The target is a transcriptional regulator from Bradyrhizobium, or possibly one domain of it.

Target sequence: MLAQRLSRNLTDEERMIAYIEAAGASGIAAYEIANKGKIARDRVAVIGEMFENMGMIRSALVRTSDRGRKGTRYFMSKYGEPMIGEGGRLIPA

Starting minibinder sequence: SMSLLMRFVEEAIEKGVKQGKYEPVLEQAKSMIKSEKQREEVLGVLKRVKARAPPKYKKGIELLEENIEKLSQ

Co-folded model of the target and the binder:
């Protein structure tokens, strides 16, 4: 477990990749990362784009509720391309 | 010990080398260097990737090592 490493003065990048890795196949939404890590939403987006450009993660727009707007969700690349249904919901692998 | 982040960075660089497209990945990795410790970690990653790389890519990786060594100056 990485709990002790996360409690040290880690960078936003180090914390963010740890959150995405820990989220497994379900992934983690950008707003959840921002809240959990106390990272501004636009900085989460910048870091997410960087990780995706490197091929470390993938992103998808995923609806979190029936009436909600789609939000960015991040997944480690090892889980493949996320599948999104007609309603904008994540399809379980 | 190497951080979780740097393990994923190493995998990304190695994949880029195998695809012949490592330069964009390395530019992103360079942008992550905020400290002398991180610079040393990235150089360590490059040395390991170079040791395993096909011969035709080793010179390109050496040039990238030189570029990153200059960042401290």
């Amino acid at each position: 477990m990485l709990a002790q490493r996360l409690s040290r003065n880690l960078t936003d990048e180090e914390r963010m990749i740890a959150y995405i890795e820990a989220a497994g196949a379900s992934g983690i939404a950008a707003y959840e990362i921002a809240n959990k890590g106390k990272i501004a939403r636009d900085r989460v987006a910048v870091i997410g784009e960087m990780f995706e450009n490197m091929g470390m993660i993938r992103s998808a727009l995923v609806r979190t509720s029936d009436r909600g707007r789609k939000g960015t969700r991040y997944f480690m690349s090892k889980y493949g391309e996320p599948m999104i249904g007609e309603g904008g919901r994540l399809i379980p692998a | 010990s190497m951080s979780l982040l740097m393990r994923f960075v190493e995998e990304a660089i190695e994949k880029g080398v195998k695809q012949g497209k490592y330069e964009p990945v390395l530019e992103q990795a360079k942008s992550m260097i905020k400290s002398e410790k991180q610079r040393e970690e990235v150089l360590g990653v490059l040395k390991r990737v170079k040791a395993r790389a096909p011969p035709k890519y080793k010179k390109g990786i050496e040039l990238l090592e030189e570029n990153i060594e200059k960042l401290s100056q």

Every structure and outcome here comes from computational prediction rather than measurement.

## Round 1: I13V/P24T

The binder's I13 (helix 1) and P24 (helix 2) make no lasting contact with the target. According to the prediction, the I13V/P24T variant binds worse than the parent sequence, meaning the best design so far. It has no reliable bound pose, and the old contacts do not explain why.

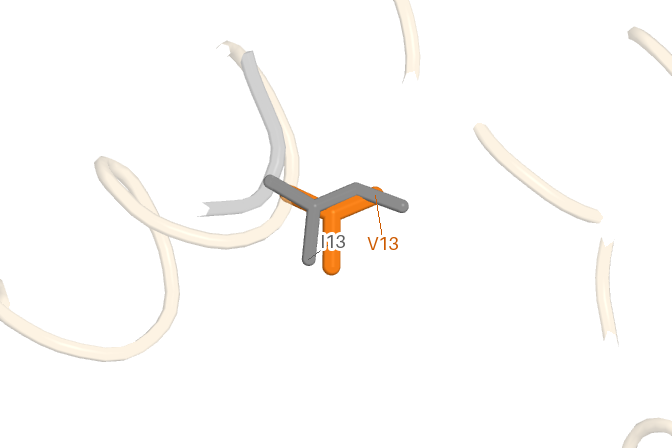
Binder replacement I13V, with the old side chain gray and the new one orange; target residues, otherwise blue, are too distant to appear. Each close-up shows one of several predicted models, with close polar atoms joined by dashes; the discussion ignores those that don't recur across predictions.

## Round 2: F8W/A12V

On binder helix 1, F8 rests against target I17, E21, M56 and M76, while A12 grazes target M54 and M56. Under F8W/A12V, predicted affinity drops sharply. No dependable complex emerges. Both side chains grow, so either may crowd this largely nonpolar surface.

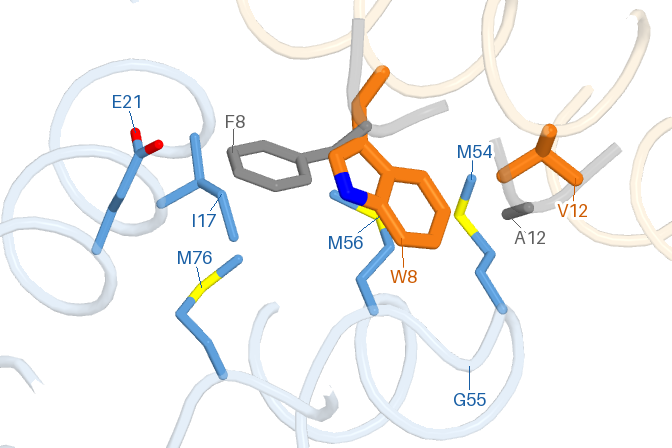
F8W/A12V beside target I17, E21, M54, M56 and M76.

## Round 3: L4W/L5Q

Earlier in helix 1, binder L4 touches target A18 and E21, and L5 lies against target E13, E14, I17 and F51. The binder with L4W/L5Q is expected to underperform the parent sequence by far. Its placement is uncertain. Glutamine may be too polar for target I17 and F51, or tryptophan too bulky.

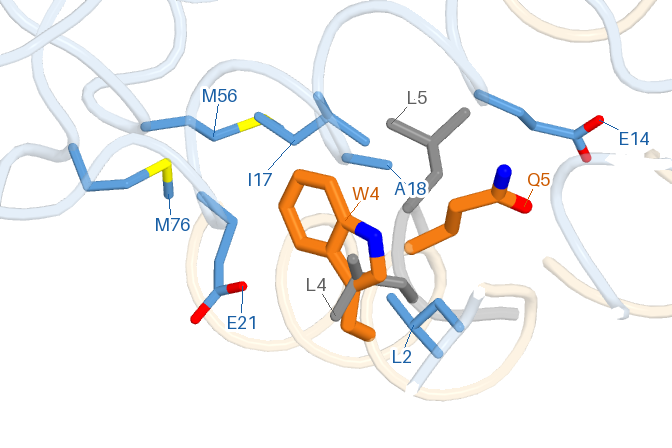
L4W/L5Q overlaid on the parent pose, near target E14, I17, A18 and E21.

## Round 4: L5R/R7A

Binder L5 covers target I17 and F51, whereas its helix neighbor R7 has no stable partner on the target. The bottom line on L5R/R7A is much poorer predicted binding. The variant finds no convincing pose. Arginine could in principle pair with target E13 or E14, but burying its charge probably costs more.

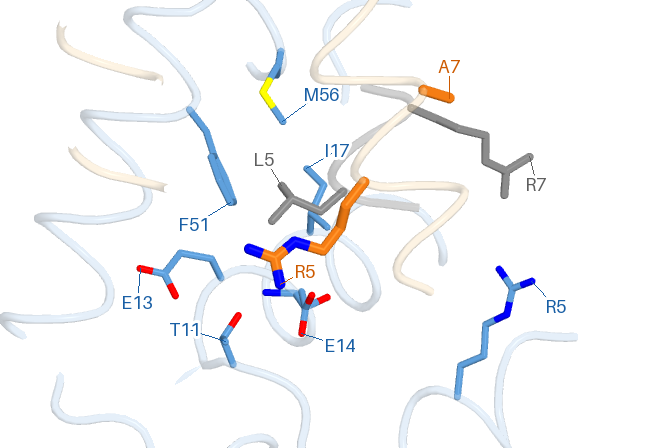
L5R/R7A overlaid on the parent pose, near target E13, E14, I17 and F51.

## Round 5: M2E/L5N

Binder M2, a loop residue without steady target contact, changes along with L5, the leucine on target I17 and F51. The prediction has M2E/L5N binding far worse than the parent sequence. No clear pose results. Three different polar replacements of L5 now accompany large losses, suggesting a need for hydrophobicity, although none is tested alone.

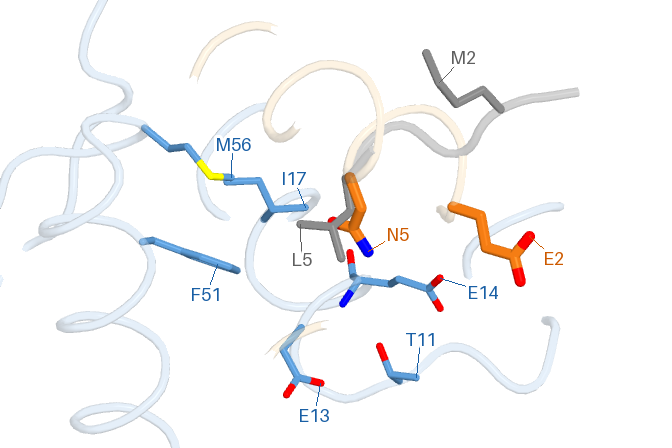
M2E/L5N superimposed on the parent pose, with target E13, E14, I17 and F51.

## Round 6: Q28W/M32V

On binder helix 2, Q28 and M32 both lean on target M50 and M54. With Q28W/M32V, computed affinity falls steeply. The bound arrangement is unresolved. Tryptophan may be too large here, while the short, beta-branched valine has less reach than methionine and suits helices less well.

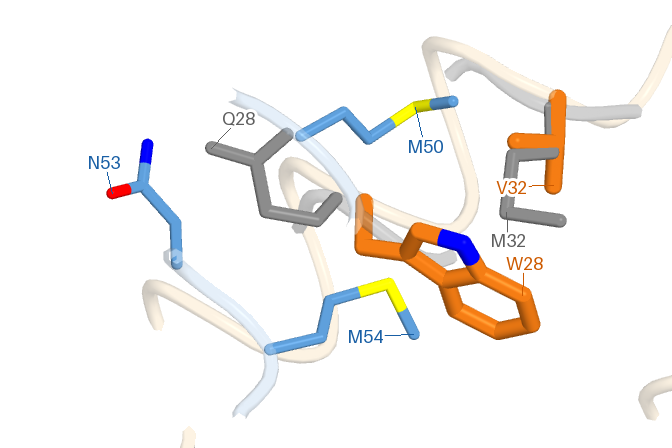
Q28W/M32V overlaid on the parent pose, beside target M50, N53 and M54.

## Round 7: G16L/A29L

Binder G16 (helix 1) has no steady target contact, and A29 (helix 2) only brushes target M54. The G16L/A29L binder is predicted to outbind the parent sequence by a wide margin, and both replacements carry forward.

L16 now packs against target M54, which L29 still only brushes. Binder V9 shifts from target M54 to M56, A12 settles on target M56, Q28 reaches target N53, and M32 leaves target M54. Added nonpolar coverage plausibly helps, as may replacing a flexible glycine within a helix.

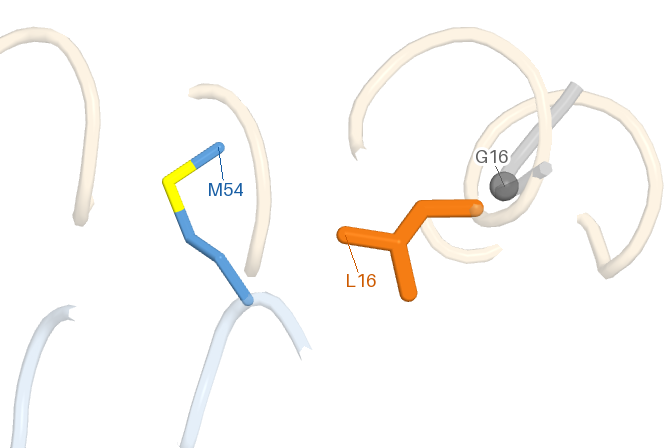
G16L next to target M54.

## Round 8: V9T/A12L

In the new parent sequence, V9 on helix 1 contacts target M56, and A12 contacts target M54 and M56. The verdict on V9T/A12L is much weaker predicted binding. The binder cannot be placed reliably. Threonine brings a hydroxyl to a greasy patch, and leucine may not fit where alanine does.

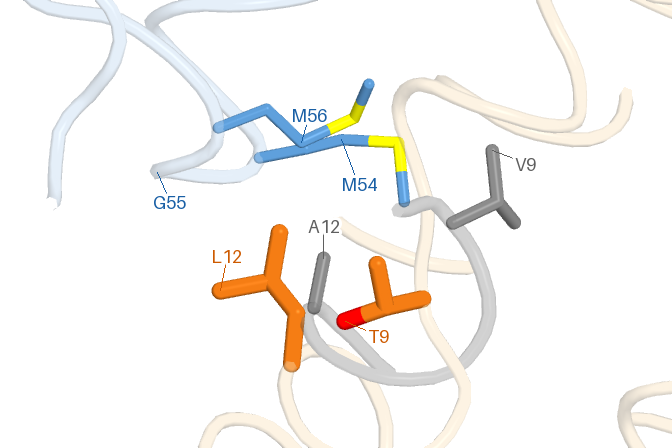
V9T/A12L superimposed on the parent pose, with target M54, G55 and M56.

## Round 9: E23Q/E66F

Binder E23 (helix 2) and E66 (helix 4) have no lasting target contacts. According to the prediction, E23Q/E66F binds far worse than the parent sequence. Neither new residue engages the target, and two like-charge pairings disappear: binder K34 with target R43, and binder E41 with target E14. That ought to help, so the contacts leave the loss unexplained.

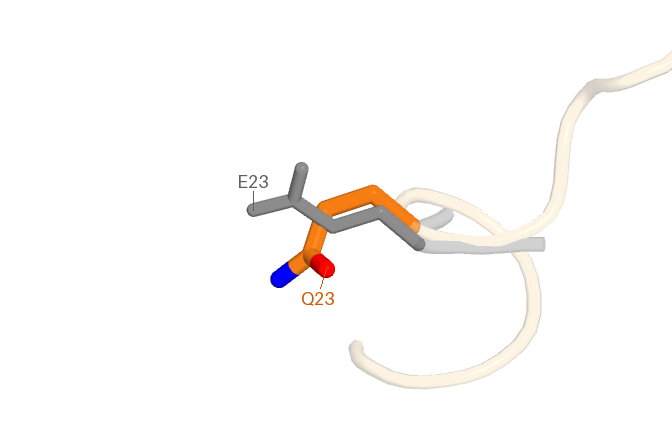
E23Q, with no target residue near enough to show.

## Round 10: V9Y/Q28N

Binder V9 touches target M56, while Q28 spans target M50, N53 and M54. Under V9Y/Q28N, predicted affinity goes up, and this variant becomes the parent sequence.

Y9 reaches target F51, M54 and M56. N28 keeps its contacts with target M50 and M54 and hydrogen-bonds to the M50 backbone, while binder S31 also meets that methionine. The aromatic ring likely covers more nonpolar surface, and the shorter amide seems well placed for its bond. Either could account for the gain.

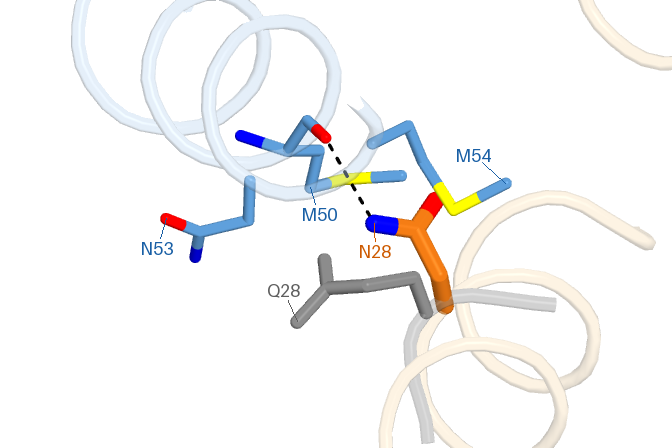
Q28N beside target M50, N53 and M54.

## Round 11: F8I/I13V

Binder F8 sits against target I17, E21, M56 and M76, and I13 now skims target M54. The binder with F8I/I13V is expected to underperform the parent sequence. I8 loses target E21 but keeps the other three partners, and V13 still skims M54. Beta-branching at position 8 may fit poorly, or trimming I13 may loosen the binder's own packing.

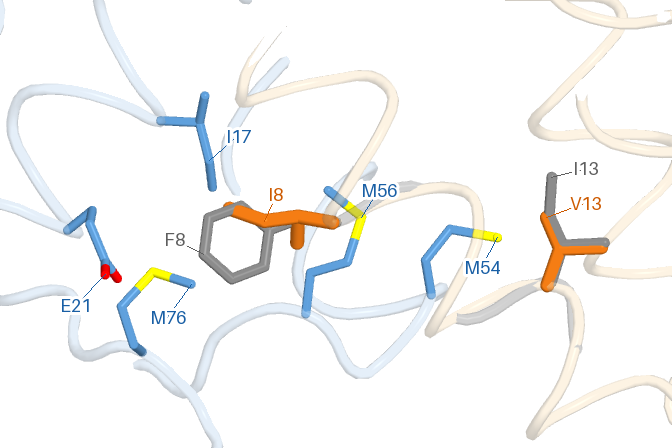
F8I/I13V with target I17, E21, M54, M56 and M76.

## Round 12: F8L/P24T

Binder F8, with the same four target partners, changes together with P24, which has no steady ones. The bottom line on F8L/P24T is improved predicted binding, so both replacements stay.

L8 contacts target I17 and M76, T24 reaches target N53, and binder L4 gains target I17. An aromatic ring thus appears unnecessary at position 8, and leucine may let the helix settle differently. P24T also featured in the loss in round 1, which casts suspicion on I13V there without proving that threonine helps here.

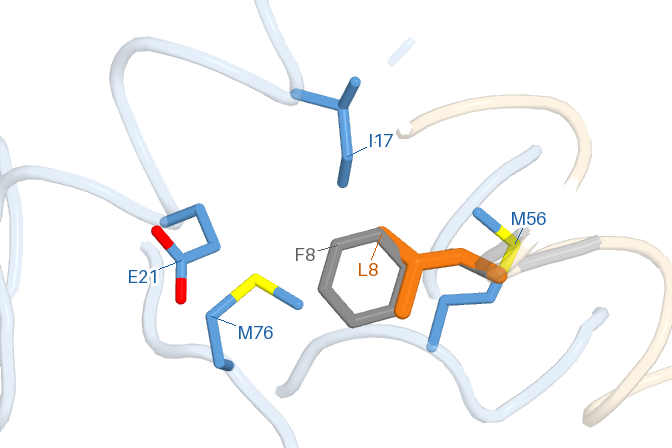
F8L among target I17, E21, M56 and M76.

## Round 13: S3R/N28V

Binder loop residue S3 lightly touches target E14, and N28 contacts target M50 and M54, hydrogen-bonding to the former's backbone. The prediction puts S3R/N28V far below the parent sequence in binding. No trustworthy pose remains. Valine's side chain cannot form that bond, a plausible cause, though arginine may contribute.

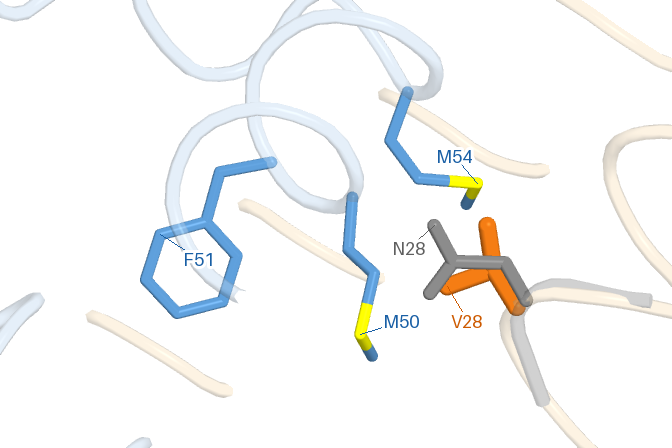
N28V overlaid on the parent pose, near target M50, F51 and M54.

## Round 14: L4F/Q38A

Binder L4 lies on target I17 and E21, and Q38 (helix 3) just reaches target T11. With L4F/Q38A, modelled affinity goes down sharply. F4 keeps the same partners, and A38 loses the faint contact. These small differences do not explain so large a drop.

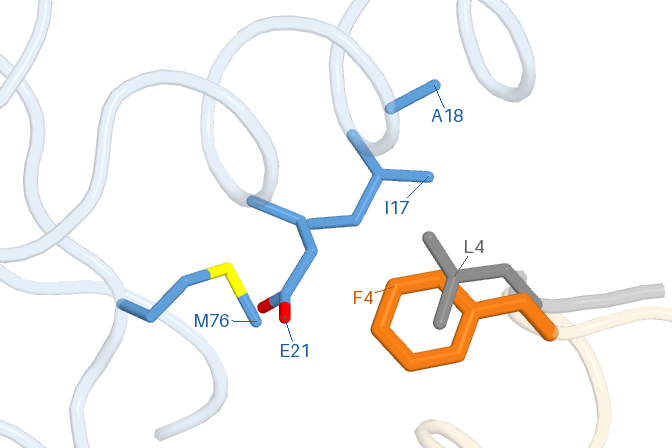
L4F beside target I17, A18, E21 and M76.

## Round 15: L5I/L8Q

Binder L5 meets target E13, E14, I17 and F51, and L8 meets target I17 and M76. The L5I/L8Q binder is predicted to fall far short of the parent sequence. It lacks a well-defined pose. Glutamine probably suits the nonpolar patch poorly, and isoleucine, though hydrophobic, may not reproduce leucine's fit.

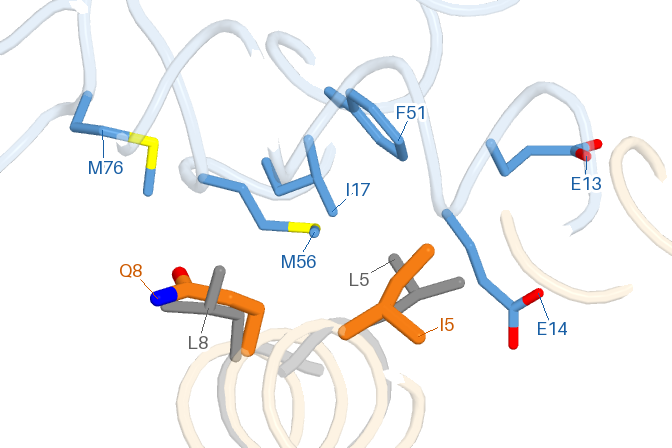
L5I/L8Q with target E13, E14, I17, F51, M56 and M76.

## Round 16: L5D/Y9H

Binder L5 has the same partners, including two glutamates, and Y9 now rests on target M54 and M56. The net result of L5D/Y9H is far poorer predicted binding. No credible complex is found. Aspartate likely repels target E13 and E14, while histidine offers less nonpolar surface than tyrosine.

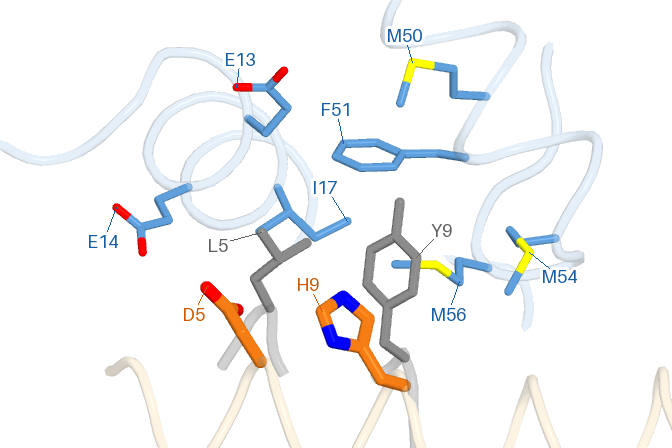
L5D/Y9H superimposed on the parent pose, near target E13, E14, I17, F51, M54 and M56.

## Round 17: L4M/L8M

Binder L4 and L8 share target I17 and also touch target E21 and M76, respectively. According to the prediction, L4M/L8M binds much worse than the parent sequence. Yet the old contacts persist, with M4 adding target A18 and M8 adding target M56. Contacts alone do not explain this; perhaps flexible methionines cost more to hold in place.

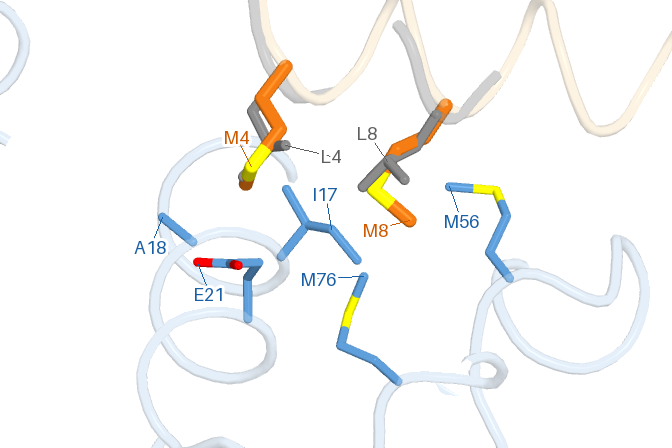
L4M/L8M beside target I17, A18, E21, M56 and M76.

## Round 18: L8Q/N28L

Binder L8 covers target I17 and M76, and N28 bonds to the backbone of target M50. Under L8Q/N28L, expected affinity plunges. The binding geometry is uncertain. The pair puts a polar group at a hydrophobic contact and removes a hydrogen-bonding amide, and either could be responsible.

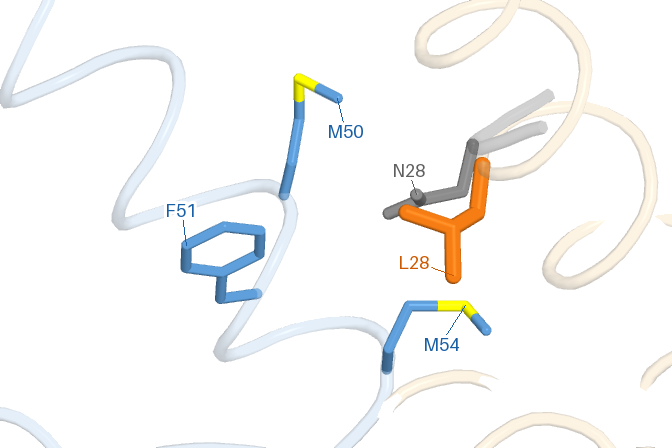
N28L overlaid on the parent pose, with target M50, F51 and M54.

## Round 19: S31K/M32L

On binder helix 2, S31 contacts target M50, which M32 now only grazes. The binder with S31K/M32L is predicted to outbind the parent sequence, and both replacements are kept.

K31 stays against target M50, L32 packs against target E13 and M50, and binder T24 loses target N53. Leucine may fill the space more snugly, and lysine's long aliphatic stem may help cover the methionine, but their contributions cannot be separated.

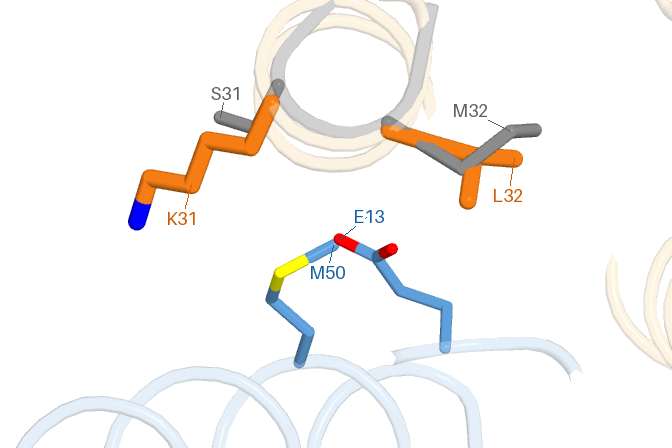
S31K/M32L beside target E13 and M50.

## What this target wants from a binder

The best design overall carries F8L/V9Y/G16L/P24T/Q28N/A29L/S31K/M32L. It has a confidently modelled interface and is predicted to bind far better than the starting design.

Final sequence: SMSLLMRLYEEAIEKLVKQGKYETVLENLKKLIKSEKQREEVLGVLKRVKARAPPKYKKGIELLEENIEKLSQ

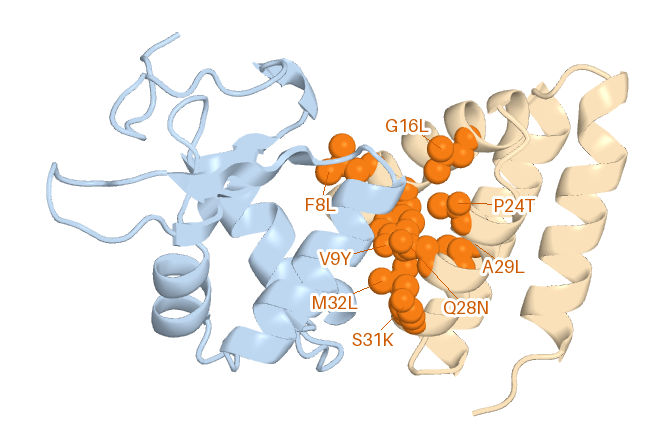
The final complex, with the target pale blue, the binder pale orange and side chains that differ from the start as orange spheres.

The predictions favor a closely fitted hydrophobic face against the target's I17, F51 and methionines 50, 54, 56 and 76. On binder helix 1, that means leucines at 4, 5 and 8 around target I17, tyrosine at 9 across target F51, M54 and M56, a small alanine at 12, and leucine at 16 against target M54.

On helix 2, they favor asparagine at 28 for its hydrogen bond to the target M50 backbone, with lysine at 31 and leucine at 32 covering the same residue. Binder K34 keeps a salt bridge to target E13 despite lying near target R43, though no round tests its value.

The predictions disfavor polar or charged residues at binder positions 5 and 8, large aromatics at 4, tryptophan at 8, extra bulk at 12, and nonpolar replacements at 28. Because all replacements come in pairs, these preferences are inferences. More contacts do not guarantee better predicted binding, and positions away from the interface are not necessarily free to change.